Single substitutions in a minibinder against Streptomyces ferredoxin

Target, ferredoxin from Streptomyces: MAETTTPTDVPTGALPLPLPALGMLSDAHRRGSRCAWCSTALTAETAVDAGERTAEDGGQLFPRGCRRCAAVAAYRLLQQHAPACDVCKVSAACPTAVAAVRLMREGGL

Starting binder: QNKEAKKILEDFKIQAKFLIEEGSEDILKFFVKAYREQIQQVIKKNRLSKEEKREVEKAFKKFAKKIKKKFRKKRRRKQ

Co-folded model of the target and the binder:
Amino acid sequence: MAETTTPTDVPTGALPLPLPALGMLSDAHRRGSRCAWCSTALTAETAVDAGERTAEDGGQLFPRGCRRCAAVAAYRLLQQHAPACDVCKVSAACPTAVAAVRLMREGGL
Amino acid sequence: QNKEAKKILEDFKIQAKFLIEEGSEDILKFFVKAYREQIQQVIKKNRLSKEEKREVEKAFKKFAKKIKKKFRKKRRRKQ
């Protein structure tokens, strides 16, 4: 059985959710074992991928969040993305916006 | 002043398309509440006249009603 942090469970195209200010992210937040926003402990069943990224110090981050916090972050992403996206202005098919709304729905926003 | 309120409504109109296709009633309520709060902050920040405030609030309410109707109509067709 695959473990929760396998090398292949972070697919290309994961929605890069806006993280809180990163000044003091702990090791747990960097590994994704706690929600990046509310710090609740996460399981494979509860965790939402917030998008793997590289920190300024070169360290790799695997941030995750609980469904509710991920939904709020997806809302914020949509607010930042849609006004600046030409595809969003003319269609309802923009992959970023569609994915964001789906995360909002799944998180019970 | 009035430009800022119009921009907020235009942003809401862009996003409403995704709410109709992919959203839920709860998400729609969340967006309506969030944009109403933004409109109220713009009214206060820009010290809109009573006439300007009325027109902005009327436009927002009309659009929110339109989106709710369109959302419910879409769900009936998908059934």

All structures here were modeled, and the effects on binding are computed estimates, untested by experiment.

1. The first trial made Ile14Thr in helix 1 of the binder, where isoleucine lay against the target's Cys88 and Lys89. One would expect this variant to bind far more weakly than the starting design. The model could no longer place the binder reliably. Threonine keeps the branched shape but is shorter and more polar, so it probably covered this patch poorly. Ile14 stayed.

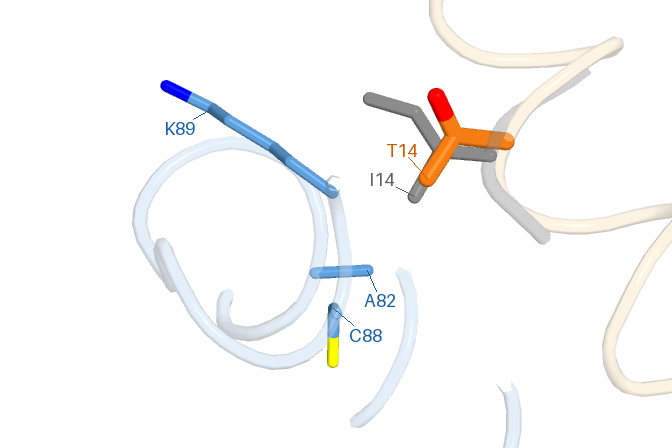
Ile14Thr overlaid on the earlier pose, with the old side chain gray, the new one orange, and target residues Ala82, Cys88 and Lys89 blue. Dashes in these pictures mark polar contacts in a single prediction; the text goes by what most predictions agree on, which may be fewer bonds.

2. Arg75Ile replaced an arginine in the binder's helix 3 that had no lasting contact with the target. With this substitution, predicted affinity was essentially preserved. Isoleucine found no partner either, which suggested that the position lay too far from the interface to matter. The arginine was retained.

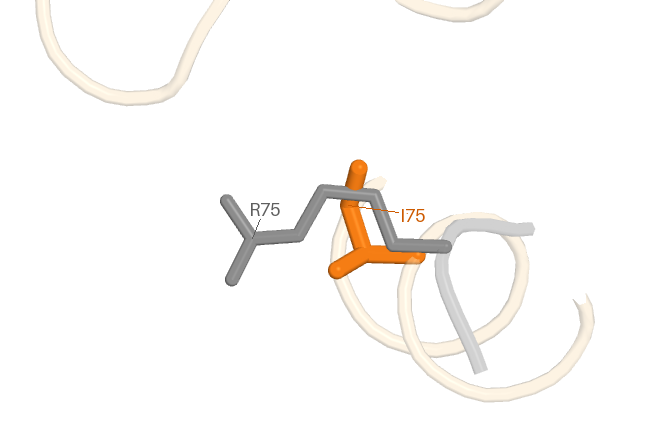
Arg75Ile, with no target residue near enough to draw.

3. Lys17Glu reversed a charge in helix 1, where the lysine hydrogen-bonded to the backbone of the target's Cys88, Lys89 and Ser91 and also leaned on Ser91. According to the prediction, the variant bound far worse than the starting design, and it was dropped. No dependable complex emerged. A lysine amine can donate hydrogen bonds to backbone carbonyls, whereas a carboxylate cannot and would probably be repelled by them.

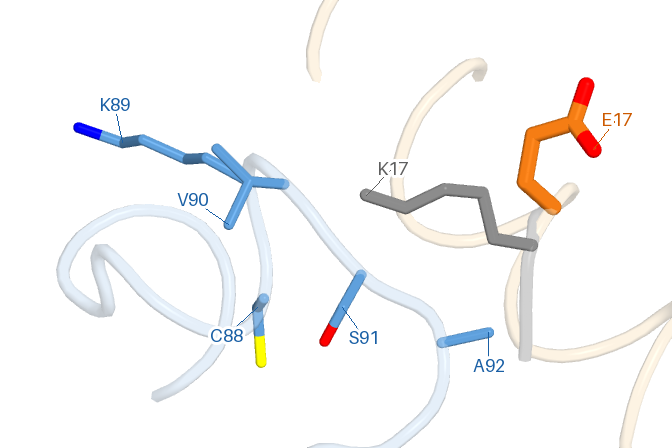
Lys17Glu overlaid on the earlier pose, beside target residues Cys88 through Ala92.

4. Ile27Phe put an aromatic ring in helix 2, where isoleucine rested on the target's Met104 and Arg105. The computed effect was a much looser hold on the target. The variant's placement was too uncertain for contacts to be read, but the ring may have been too bulky to let the helix settle against this surface. The starting design remained the best so far.

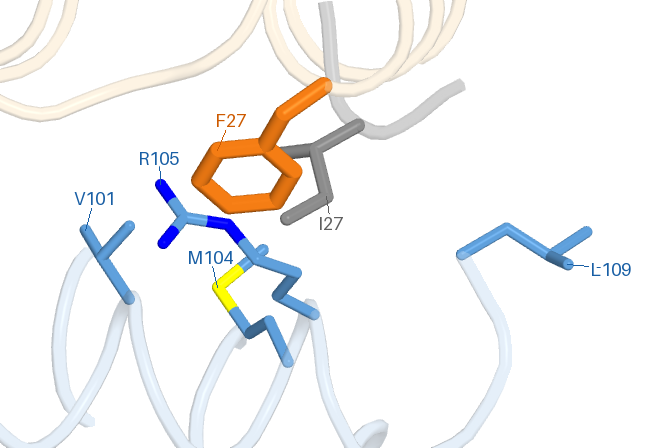
Ile27Phe with target residues Val101, Met104, Arg105 and Leu109.

5. Phe30Val shortened a helix 2 side chain that packed against the target's Tyr75 and Leu109. For binding, this was predicted to be strongly unfavorable, and the binder had no well-defined position on the target. Valine is hydrophobic too, but presumably lacked the reach and broad face needed to span those residues. Phe30 was kept.

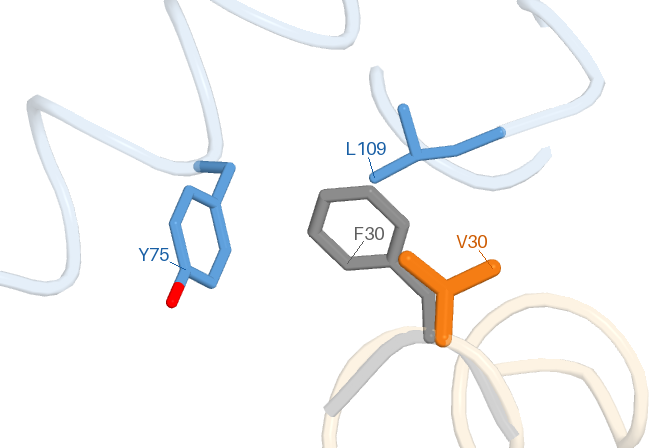
Phe30Val overlaid on the earlier pose, with target residues Tyr75 and Leu109.

6. Asp26Gly removed a helix 2 side chain that only grazed the target's Leu109. Were the binder to take on this substitution, the expected result would be weaker binding. Glycine still brushed Leu109, while the binder's Phe18 lost its contact with the target's Val98. The cost was probably indirect, since glycine tends to destabilize helices and could have altered how the binder sat. It was not adopted.

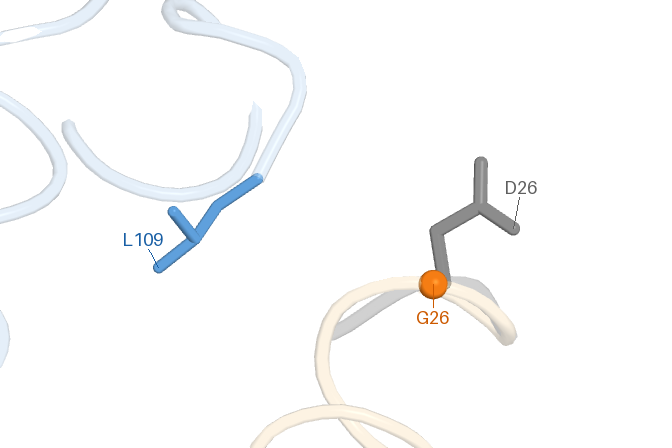
Asp26Gly beside the target's Leu109.

7. Ile27Val trimmed one carbon from the helix 2 isoleucine that lay on the target's Met104 and Arg105. One would expect this variant to bind more tightly than the starting design. Valine kept both contacts, and the binder gained packing elsewhere, with Leu19 meeting the target's Val101 and Ser24 meeting its Arg105. A smaller hydrophobic side chain apparently let the neighboring parts of the binder move closer. This became the best design so far, and Val27 was carried forward.

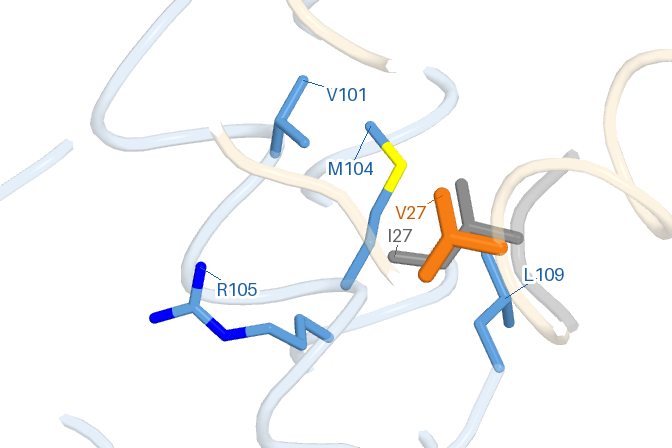
Ile27Val with target residues Val101, Met104, Arg105 and Leu109.

8. Glu22Asn changed a helix 1 glutamate that lay across the target's Val98, Val101 and Arg102, formed salt bridges with Arg102 and Arg105, and made a backbone hydrogen bond to Arg105. With this substitution, predicted affinity fell steeply from that of the best design so far. The model gave no trustworthy arrangement of the pair. Being neutral and shorter, asparagine could not form salt bridges and probably covered less of the valines. Glu22 stayed.

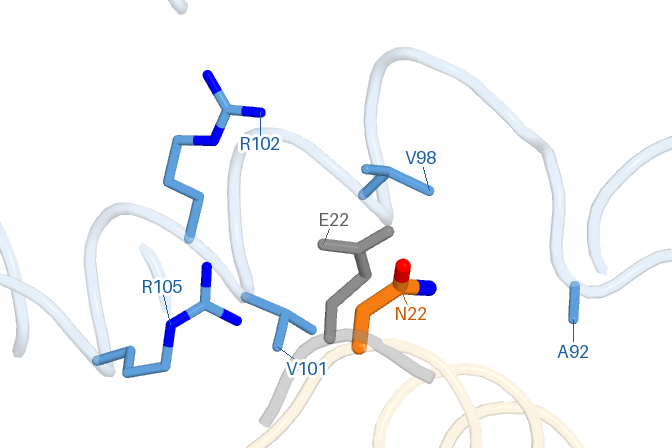
Glu22Asn with target residues Val98, Val101, Arg102 and Arg105.

9. Gln15Met replaced a helix 1 glutamine that touched the target's Leu78 and Ala82 and hydrogen-bonded to its Gln79. According to the prediction, the variant bound much worse than the best design so far, and it was set aside. Methionine packed against Leu78 and Gln79 without the hydrogen bond. The binder's Ile14 and Phe30 gained contacts with the target's Ala82 and Met104, respectively, while its Lys17 and Leu19 stopped packing against the target's Ser91 and Val101. The binder seemed to have shifted, but these exchanges did not explain so large a loss.

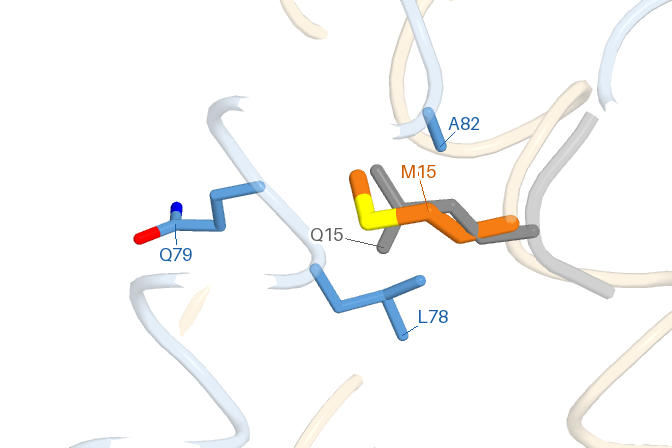
Gln15Met with target residues Leu78, Gln79 and Ala82.

10. Gln15Glu swapped the amide of the same glutamine for a carboxylate, next to the target's Leu78, Gln79 and Ala82. The modeled effect was a far looser grip than that of the best design so far. How the variant sat on the target was left unresolved. Since the two side chains have nearly the same shape, the likely cost was partly burying a charge with no positive partner. Glutamine was retained.

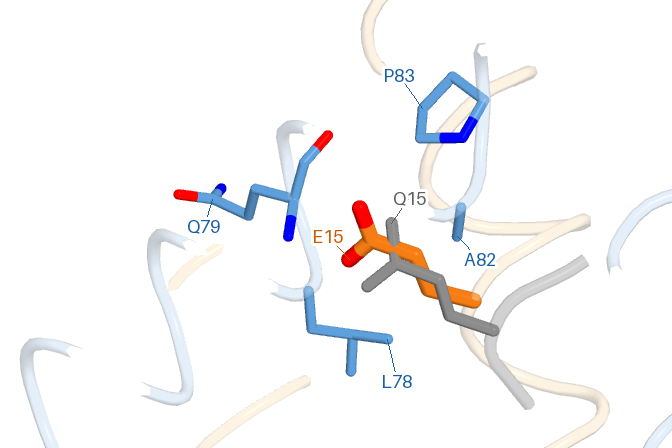
Gln15Glu with target residues Leu78, Gln79, Ala82 and Pro83.

11. Phe18Met exchanged the helix 1 ring that nestled among the target's Cys88, Ala92, Cys94, Ala97 and Val98 for a flexible chain. Relative to the best design so far, the predicted effect on binding was highly unfavorable. No convincing docked structure was obtained. These small side chains seemed to form a hydrophobic hollow that a rigid, flat ring filled better than methionine could. Phe18 remained.

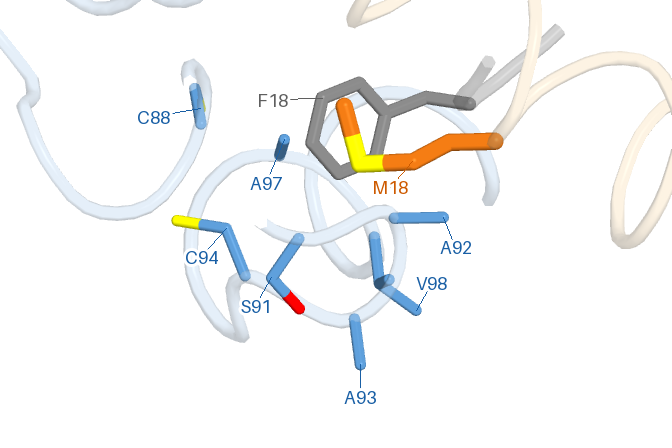
Phe18Met among target residues Cys88, Ala92, Cys94, Ala97 and Val98.

12. Val27Asp introduced an acid where the binder's valine met the target's Met104 and Arg105. Were the best design so far to take on this substitution, a large loss of binding would be expected. The binder could not be positioned with any certainty. Although Arg105 offered a possible salt bridge, the site apparently needed nonpolar packing, and stripping water from a carboxylate beside Met104 would be costly. Valine was kept.

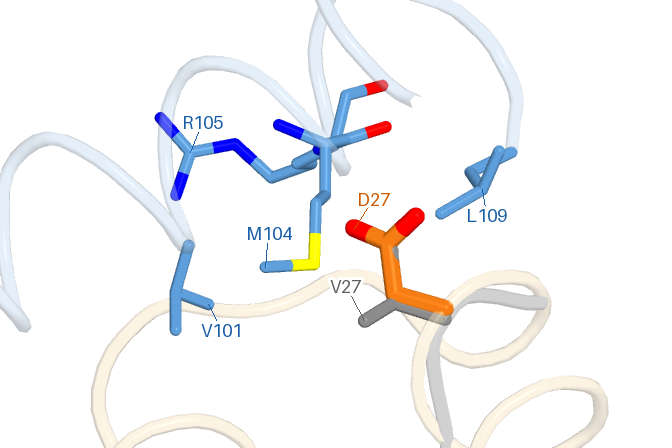
Val27Asp overlaid on the earlier pose, with target residues Val101, Met104, Arg105 and Leu109.

13. Tyr35Ser cut back a helix 2 tyrosine that hydrogen-bonded to the target's Gln79. One would expect this variant to bind more tightly than the best design so far. Serine itself made no persistent contact with the target. The binder's Ile14 and Leu19 gained packing against the target's Ala82 and Met104, respectively, and its Lys17 traded packing against the target's Ser91 for a hydrogen bond to that residue's backbone. The binder's Gln15 gave up its Ala82 contact and its hydrogen bond to Gln79. Removing the bulky ring may have let helix 1 settle into a better fit, outweighing the lost bonds. Ser35 was carried forward alongside Val27.

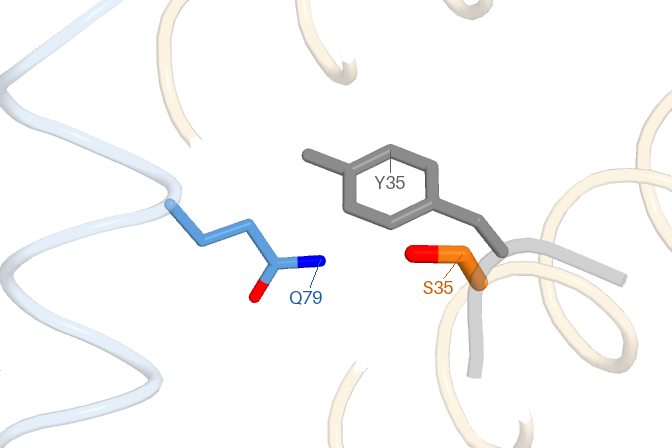
Tyr35Ser beside the target's Gln79.

14. Phe30Tyr added a hydroxyl to the binder ring that by now touched the target's Tyr75, Met104 and Leu109. With this substitution, predicted affinity stayed about level with the best design so far. Tyrosine kept the contacts with Tyr75 and Leu109 but not Met104. Set beside the valine result, this suggested that a large aromatic ring was what mattered here. Phenylalanine stayed.

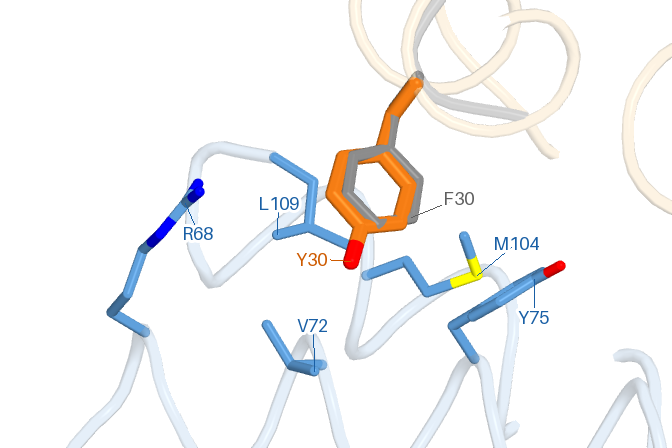
Phe30Tyr with target residues Arg68, Val72, Tyr75, Met104 and Leu109.

15. Gln38His altered a helix 2 glutamine that hydrogen-bonded to the target's Tyr75 and Gln79. According to the prediction, the variant bound much like the best design so far. Histidine kept the bond to Gln79 and lost the one to Tyr75, so the latter probably contributed little or was compensated for. The substitution was not carried forward.

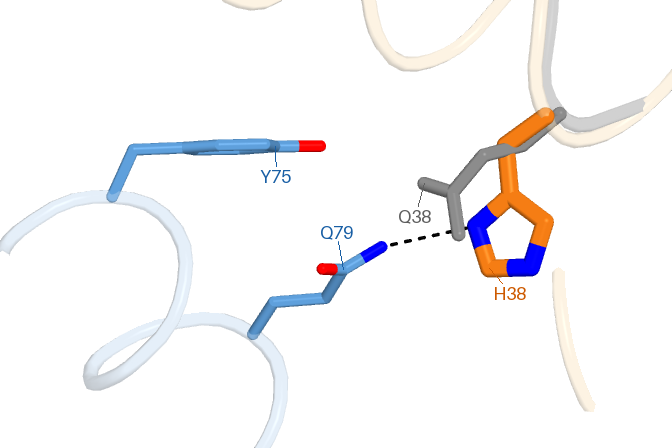
Gln38His with target residues Tyr75 and Gln79.

16. Lys66Glu reversed the charge of a helix 3 lysine that made no consistent contact with the target. The computed hold was neither appreciably tighter nor looser than that of the best design so far. Glutamate also stayed clear of the target, presumably too far away for its charge to count. Lys66 was left in place.

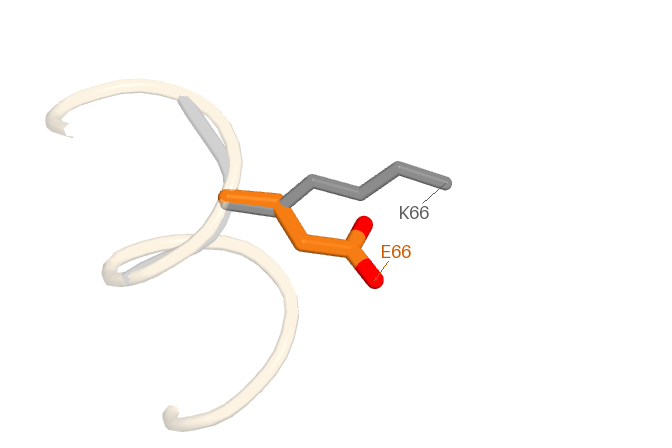
Lys66Glu, with no target residue close enough to show.

17. Leu19Ile moved the branch point of a helix 1 side chain that sat against the target's Leu78, Val101 and Met104. Compared with the best design so far, the prediction showed essentially no effect on binding. Isoleucine reached the same residues, suggesting that this hydrophobic patch accepted either shape. Leucine was retained.

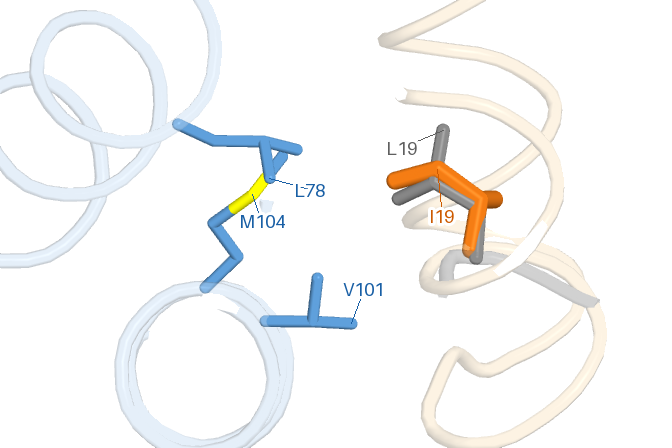
Leu19Ile with target residues Leu78, Val101 and Met104.

The best design overall carried Ile27Val and Tyr35Ser. It was predicted to bind far better than the starting design, and its interface was modeled with confidence.

Final binder: QNKEAKKILEDFKIQAKFLIEEGSEDVLKFFVKASREQIQQVIKKNRLSKEEKREVEKAFKKFAKKIKKKFRKKRRRKQ

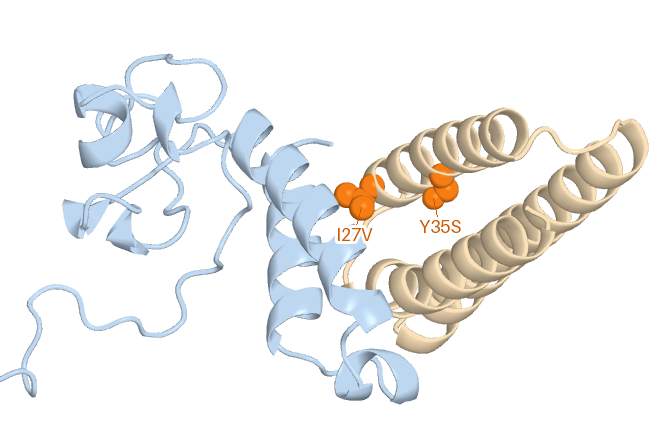
The final complex, with the target pale blue, the binder pale orange, and the side chains from Ile27Val and Tyr35Ser as orange spheres.

For this target, the predictions favored a binder anchored through helix 1. Its hydrophobic side needed an aromatic ring at position 18 for the hollow between the target's Cys88 and Val98, and isoleucine at 14 against the target's Ala82, Cys88 and Lys89, while leucine and isoleucine served about equally at 19. Around these, the preferred polar residues were lysine at 17 for the target's backbone at Cys88, Lys89 and Ser91, glutamate at 22 facing its Arg102 and Arg105, and neutral glutamine at 15 beside its Leu78 and Gln79.

On helix 2, the predictions favored a small hydrophobic residue at 27, phenylalanine or tyrosine at 30, and serine over tyrosine at 35, with either glutamine or histidine at 38. They argued against acids at binder positions 15, 17 and 27, methionine at 15 or 18, threonine at 14, asparagine at 22, glycine at 26, a bulky ring at 27 and loss of the ring at 30. The helix 3 substitutions made little difference. Both predicted gains came from smaller side chains on helix 2, which appeared to let other binder residues fit more closely against the target.